The target was large ribosomal subunit protein bL12.

Target sequence: MADLTKLVDELSALTVLEAAELSKLLEEKWGVSAAAPVAVAAAPAAGAAAAPAEEQTEFTVVLAKAGDKKINVIKEIRGITGLGLKEAKDLVEGAPKTVKEGVNKDEAEKIKKLLEDNGASVEVK

Starting minibinder sequence: DYAEMVERLKQEINKIAIAELIYVANKYGLSGKEIDELFEKFIEIIEKYEKIIEEHGIARNPFLREAVIRELEEDLREKTKKFLQ

Co-folded model of the target and the binder:
Amino acid sequence: MADLTKLVDELSALTVLEAAELSKLLEEKWGVSAAAPVAVAAAPAAGAAAAPAEEQTEFTVVLAKAGDKKINVIKEIRGITGLGLKEAKDLVEGAPKTVKEGVNKDEAEKIKKLLEDNGASVEVK
Amino acid sequence: DYAEMVERLKQEINKIAIAELIYVANKYGLSGKEIDELFEKFIEIIEKYEKIIEEHGIARNPFLREAVIRELEEDLREKTKKFLQ
């Protein structure tokens, strides 16, 4: 029989990070999913935003032309933007149109490649 | 919570509709104009089911979610069949 008092003492001694890891391990062992923990608020803004002014960190992805595979582009636009089917169709047909703003370089290039693979012309600004 | 379930179901039916349209367009070699026409008909069907989902508590009940999806798929196929006549 597990000693519940000892377990309580040990659990009370854990840091927030250790408690989160234990929850993950128990979830895997028992096959259940726990609700999100409250530890998220402990992340201070200690990261210096020291990005140089010359280096762009937020990008805008613009659909310049839909290309030959319009319906496939609409499918991908719907996935990228979360728009309904009609709204995504209208966006693609109204090109040139902004697809997404305020994304980092990696995400902008991923979106650009995805749309270009479907025949679209895309600009990242 | 319930708003998220509703939105997830709406996204699912939109995904089904676009996948069916792509499938039909490829299978029957539809022209760009034919694709546009069928697309508009599919949008009408989707808007019908989005209203049903919003108004009737469907997202909360797994049986009703499956029924909506099944009926959607049947409506899309029937509209395609009429379009191809």

All structures and effects on binding described here were predicted computationally, not measured in the laboratory.

## Mutant 1

Changing glutamine 11 to leucine and lysine 15 to glutamine gave what was predicted to be a far poorer binder than the starting design, which remained the incumbent. The binder's Gln11 had hydrogen-bonded to target Arg78 and the backbone of Gly82, whereas its Lys15 only grazed Arg78. The mutant could not be placed reliably on the target. Leucine's side chain cannot form hydrogen bonds, which made it the likelier cause, although neither substitution was tested alone.

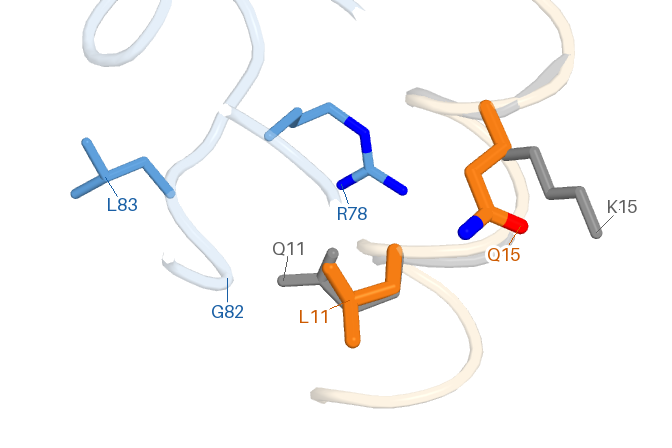
Glutamine 11 to leucine and lysine 15 to glutamine, overlaid on the earlier pose, with old side chains gray, new ones orange, and target Arg78, Gly82 and Leu83 blue. Throughout, dashed lines are the polar contacts of just the one model drawn; some don't hold up in repeat predictions, and the text doesn't count them.

## Mutant 2

The binder with isoleucine 22 changed to methionine and glutamate 40 to leucine was expected to bind far less avidly than the incumbent. Ile22 had rested against target Ile71 and Lys75, and Glu40 had formed a salt bridge with target Lys89. No dependable complex emerged, perhaps because a compact branched side chain became a flexible one while a charge pair was also removed.

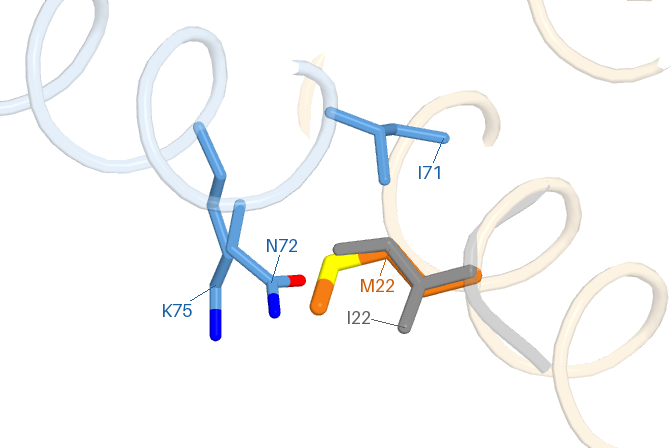
Isoleucine 22 to methionine, overlaid on the earlier pose beside target Ile71, Asn72 and Lys75.

## Mutant 3

Changing aspartate 1 to serine and phenylalanine 39 to methionine pushed predicted binding upward, and this mutant became the incumbent. Position 1 had no steady target contact before or after. Met39 lay against target Ile74, Leu85 and Lys89, as the phenylalanine had. Its flexible chain may have fitted this surface better than a rigid ring, but the unchanged contacts did not establish which substitution helped.

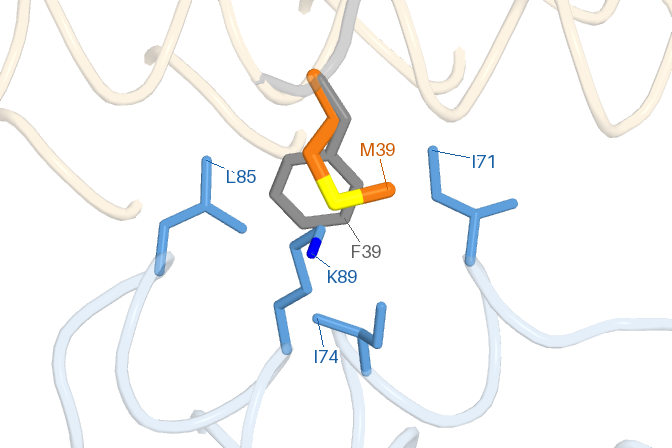
Phenylalanine 39 to methionine, with target Ile71, Ile74, Leu85 and Lys89.

## Mutant 4

For arginine 60 to threonine with glutamate 71 to glycine, the prediction was no real difference, and the incumbent stayed. Binder position 60 lost a marginal contact with target Ala35, and position 71 lost its packing against target Thr15 and Val16 and a hydrogen bond to the Val16 backbone. Elsewhere, binder Ile46 gained contact with target Leu85, while binder Gln11 lost its backbone hydrogen bond to Arg78. The losses were apparently either minor or offset.

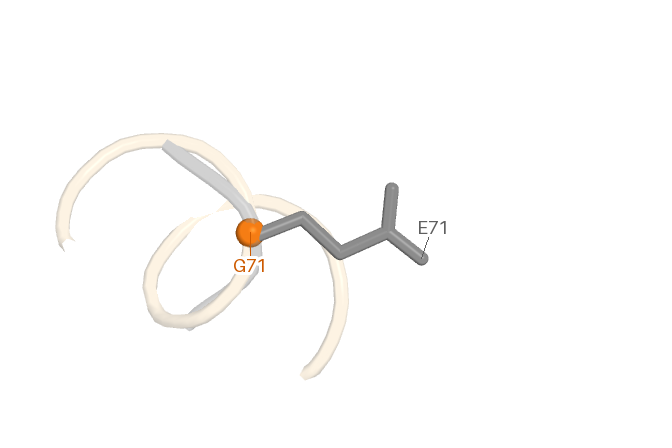
Glutamate 71 to glycine, with no target residue near enough to be drawn.

## Mutant 5

The mutant combining isoleucine 43 to tyrosine with leucine 64 to arginine was predicted to bind far less tightly than the incumbent. Ile43 had packed against target Leu85, Lys86 and Lys89, and Leu64 against target Ala19 and Ala20. A bulky ring at the first site or a charge at the second could explain why no convincing pose was found.

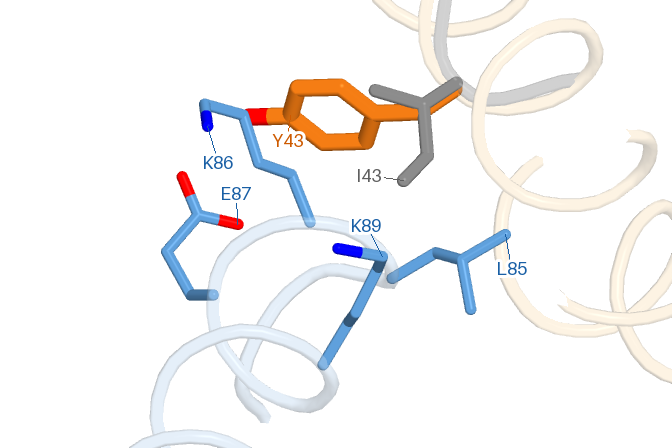
Isoleucine 43 to tyrosine, overlaid on the earlier pose near target Leu85, Lys86 and Lys89.

## Mutant 6

Isoleucine 35 to threonine and aspartate 36 to proline yielded a much poorer predicted binder, with no reliable placement. Ile35 had covered target Ile71, and Asp36 had formed a salt bridge with target Lys70, despite lying near the like-charged Glu93. Threonine offers less nonpolar surface, while proline removed the charge and probably disturbed the binder's second helix.

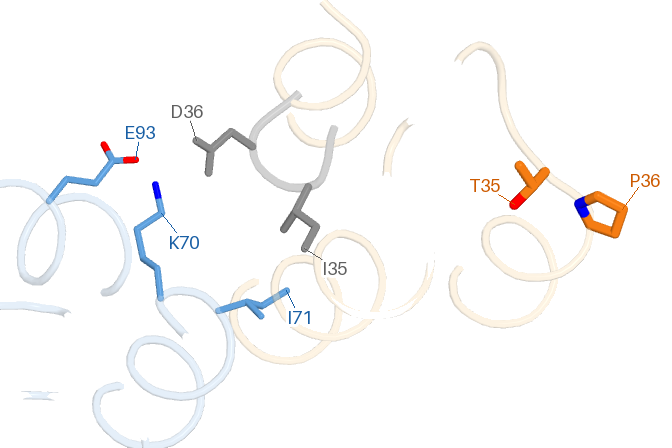
Isoleucine 35 to threonine and aspartate 36 to proline, overlaid near target Lys70, Ile71 and Glu93.

## Mutant 7

With glutamate 7 changed to threonine and glutamate 40 to tyrosine, the binder was expected to bind much less avidly than the incumbent. Tyr40 packed against and hydrogen-bonded to target Lys89, which the incumbent's Glu40 only brushed. However, position 7 lost its slight contact with target Gly82, and binder Gln11 lost its backbone hydrogen bond to Arg78. Mutant 4 had tolerated losing that bond, so the contacts did not readily explain so large a decline.

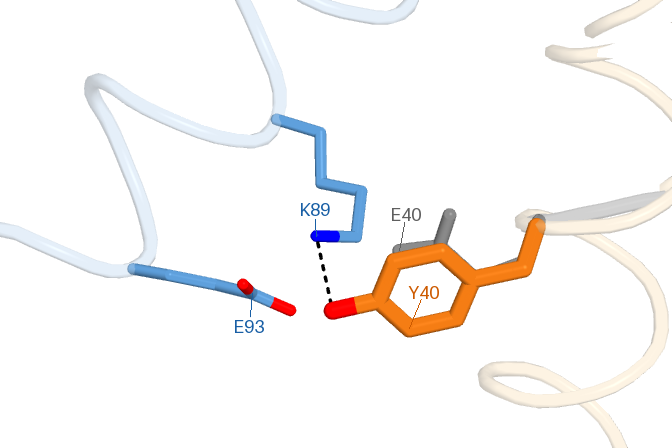
Glutamate 40 to tyrosine, with target Lys89 and Glu93.

## Mutant 8

Changing isoleucine 18 to phenylalanine and aspartate 36 to asparagine drove modelled binding sharply downward. Ile18 had sat among target Ile71, Lys75 and Leu85, where an aromatic ring may have been too large. Neutral Asn36 also could not preserve the salt bridge to target Lys70. The mutant's pose was too uncertain to check either explanation.

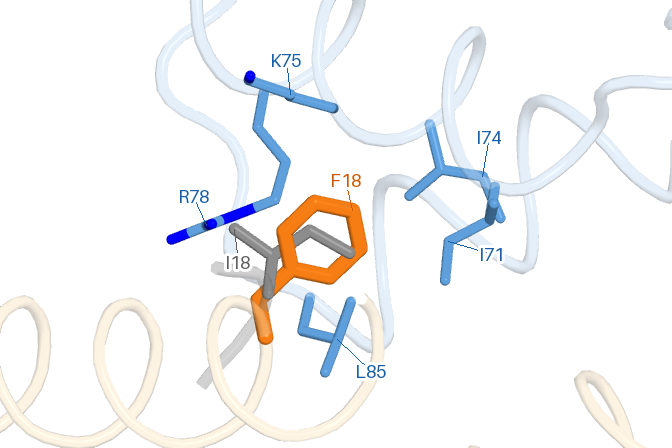
Isoleucine 18 to phenylalanine, with target Ile71, Ile74, Lys75, Arg78 and Leu85.

## Mutant 9

For isoleucine 43 to glutamate with asparagine 61 to leucine, the computed verdict was far worse, without a well-defined complex. The binder's Asn61, in a loop, had only skimmed target Ser23 and Ala34. Suspicion therefore fell mainly on position 43, where a carboxylate would poorly replace nonpolar packing against target Leu85, even with lysines nearby.

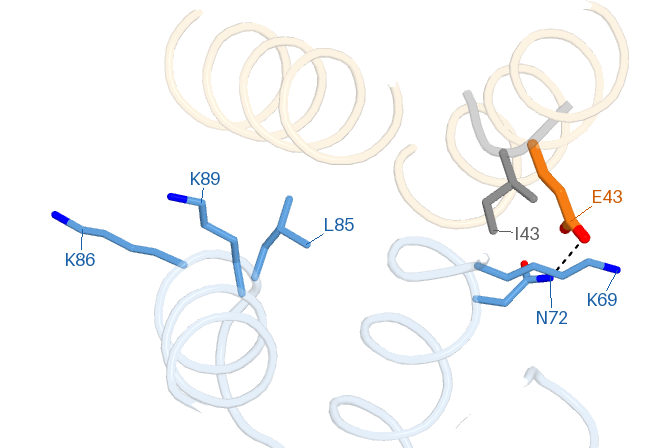
Isoleucine 43 to glutamate, with target Lys69, Asn72, Leu85, Lys86 and Lys89.

## Mutant 10

The mutant carrying leucine 21 to arginine and leucine 64 to phenylalanine was predicted to hold the target far less tightly than the incumbent. Leu21 had contacted target Ile71, and Leu64 the target's Ala19 and Ala20. No trustworthy pose remained, plausibly because of the charge beside Ile71, the larger ring against the alanines, or both.

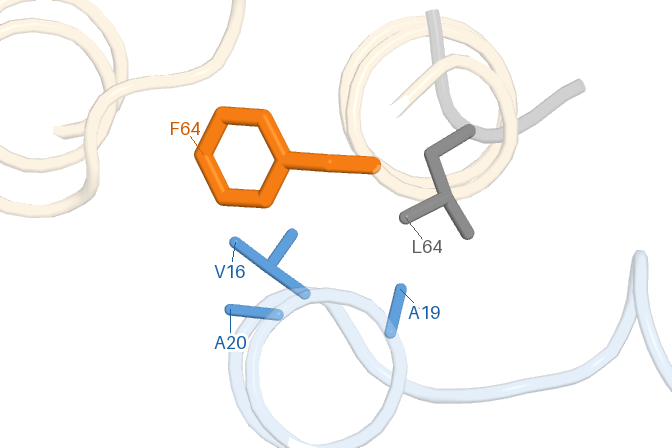
Leucine 64 to phenylalanine, with target Val16, Ala19 and Ala20.

## Mutant 11

Alanine 17 to isoleucine and methionine 39 to phenylalanine produced a far poorer predicted binder that could not be positioned with confidence. Ala17 had lightly touched target Leu85, which binder Met39 contacted along with Ile74 and Lys89. Because Phe39 had been compatible with a defined interface in the starting design, crowding by Ile17, alone or with the restored ring, was a reasonable inference.

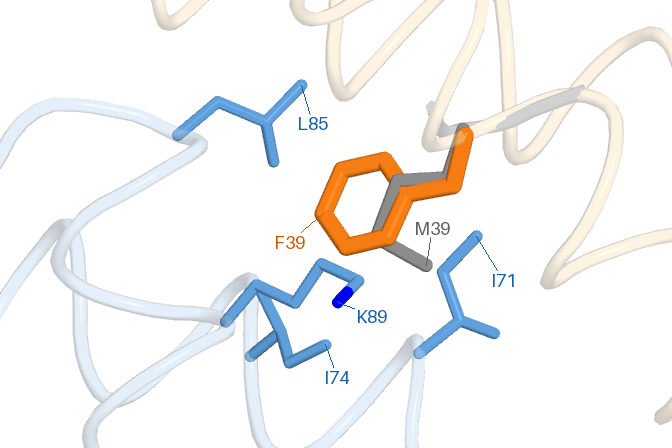
Methionine 39 to phenylalanine, overlaid near target Ile71, Ile74, Leu85 and Lys89.

## Mutant 12

The binder with leucine 21 changed to valine and valine 68 to methionine was expected to bind far less avidly than the incumbent. Position 21 still met target Ile71, and position 68 still met target Val16, so the contacts gave no clear explanation. The shorter valine may have packed less closely, or the longer methionine less comfortably.

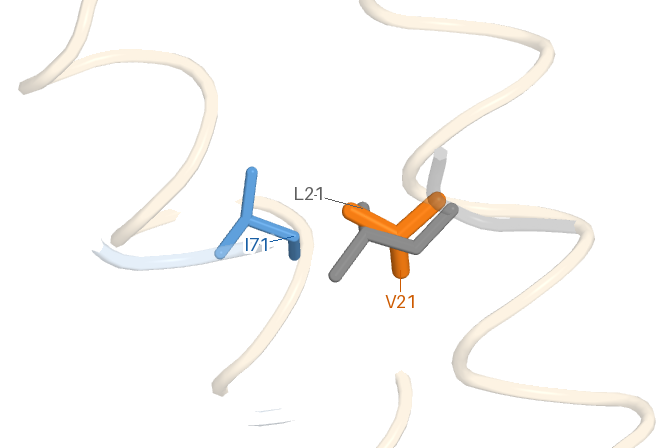
Leucine 21 to valine, with target Ile71.

## Mutant 13

Changing isoleucine 58 to valine and leucine 64 to valine left predicted binding essentially unmoved, and neither was retained. Both positions lost touch with target Ala20, but Val58 still grazed target Val16 and Val64 still lay against target Ala19. Contact with Ala20 thus appeared dispensable.

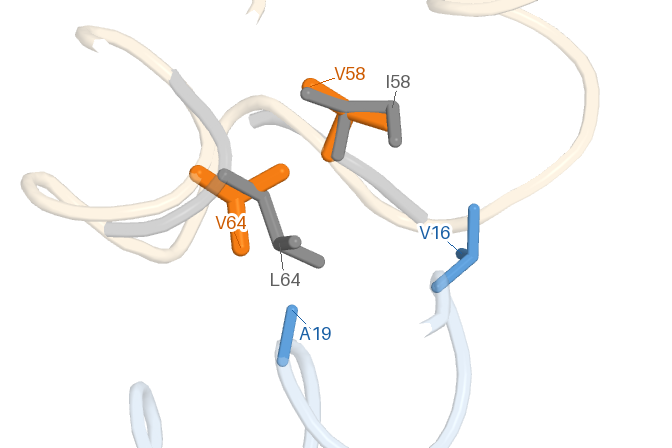
Isoleucine 58 and leucine 64 each to valine, with target Val16 and Ala19.

## Mutant 14

For isoleucine 43 to glutamine with glutamate 71 to leucine, the prediction was worse binding than the incumbent's. The binder adopted a different pose, in which position 43 left target Leu85, Lys86 and Lys89 for Lys69, Ile71 and Asn72, hydrogen-bonding to the backbones of the last two. The binder's position 71 lost its contacts with target Thr15 and Val16. The new hydrogen bonds seemingly did not compensate for the original packing.

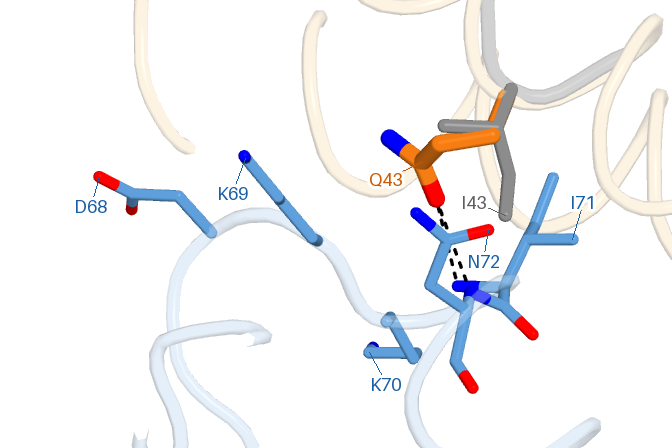
Isoleucine 43 to glutamine, shown in the mutant's pose with target Lys69, Ile71 and Asn72.

## Mutant 15

The mutant combining glutamate 7 to tyrosine with alanine 19 to aspartate was predicted to bind more tightly, and it became the incumbent. Tyr7 hydrogen-bonded to the backbone of target Gly82, which glutamate had scarcely reached. Asp19 formed a salt bridge with target Lys75, where alanine had made no steady contact. Either addition may have outweighed the loss of packing between binder Asn14 and target Arg78.

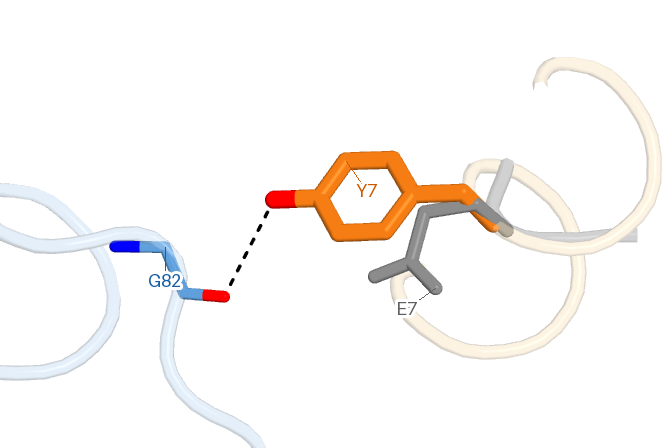
Glutamate 7 to tyrosine, with target Gly82.

## Mutant 16

Glutamate 4 to leucine and lysine 15 to glycine gave a better predicted binder than the incumbent, and both were carried forward. The contacts did not explain the gain: before and after, position 4 had no steady partner and position 15 only brushed target Arg78. Removing a positive charge near that arginine may have eased repulsion, although mutant 1 had also removed it, alongside the change at Gln11, and fared badly.

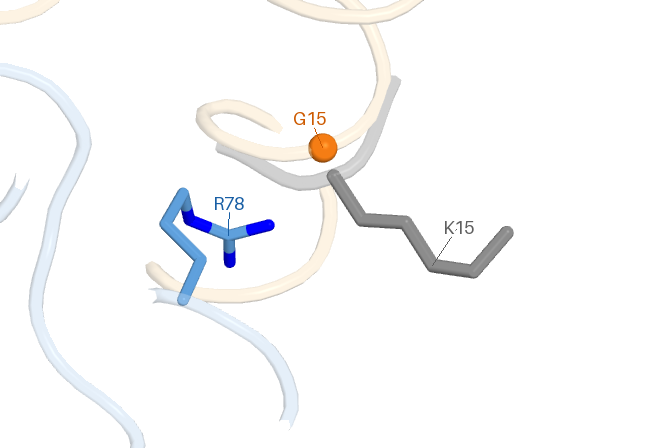
Lysine 15 to glycine, with target Arg78.

## Mutant 17

With glutamate 47 changed to aspartate and isoleucine 52 to leucine, the binder was expected to bind about as avidly as the incumbent, which was kept. Position 47 lost a faint contact with target Lys86, and position 52 no longer rested on target Leu17. Both substitutions preserved side-chain character, and neither contact appeared to contribute much.

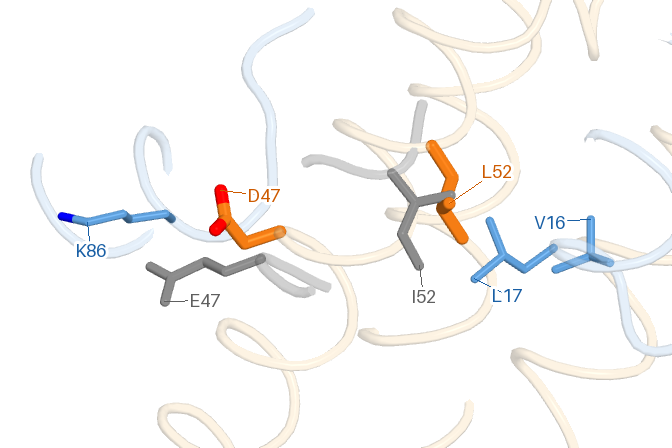
Glutamate 47 to aspartate and isoleucine 52 to leucine, with target Val16, Leu17 and Lys86.

## Mutant 18

Changing asparagine 14 to valine and isoleucine 43 to aspartate pushed predicted binding steeply downward, leaving no credible pose. Asn14 had lain against target Gly84 and hydrogen-bonded to the Leu85 backbone, a bond that valine's side chain cannot make. Asp43 put a short, charged group where isoleucine had packed against target Leu85 and Lys86. Both substitutions may therefore have undermined the same patch.

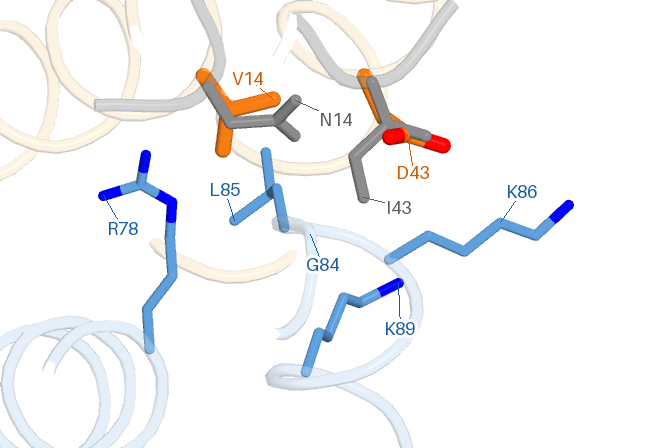
Asparagine 14 to valine and isoleucine 43 to aspartate, with target Arg78, Gly84, Leu85, Lys86 and Lys89.

## The resulting design

Mutant 16 was the best design overall and was predicted to bind far better than the starting design. It carried aspartate 1 to serine, glutamate 4 to leucine, glutamate 7 to tyrosine, lysine 15 to glycine, alanine 19 to aspartate and phenylalanine 39 to methionine.

Final sequence: SYALMVYRLKQEINGIAIDELIYVANKYGLSGKEIDELMEKFIEIIEKYEKIIEEHGIARNPFLREAVIRELEEDLREKTKKFLQ

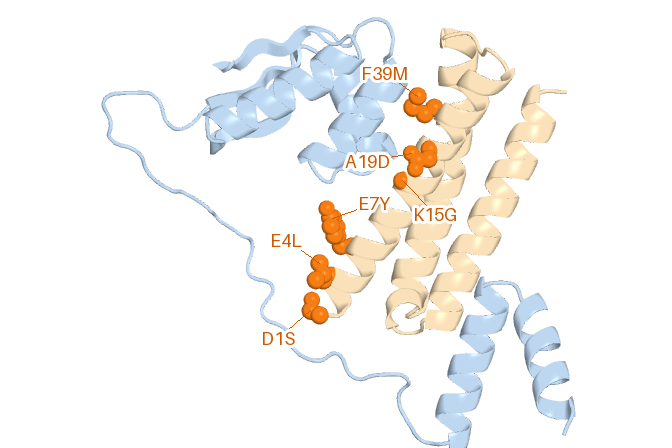
The final complex, with the target pale blue, the binder pale orange and side chains that differ from the start as orange spheres.

The predictions favored a nonpolar, nonaromatic core on the binder's first two helices: Ile18, Leu21, Ile22 and Ile35 around target Ile71, Met39 against target Ile74 and Lys89, and Ile43 against target Leu85 and Lys86. Around this core they favored hydrogen-bonding side chains, with binder Tyr7, Gln11 and Asn14 between them engaging target Arg78 and the backbone at Gly82 and Leu85. Acidic residues at binder positions 19 and 36 complemented target Lys75 and Lys70, respectively. A second patch, from target Thr15 to Ala20, tolerated some lost contacts and appeared to suit modest aliphatic residues at binder positions 64 and 68.

Because substitutions came in pairs, these individual preferences remained inferences. On balance, the predictions argued against introducing charged, polar or bulky aromatic residues into the core, particularly at position 43, against proline in the second helix, and against replacing the amides at positions 11 and 14 with nonpolar side chains.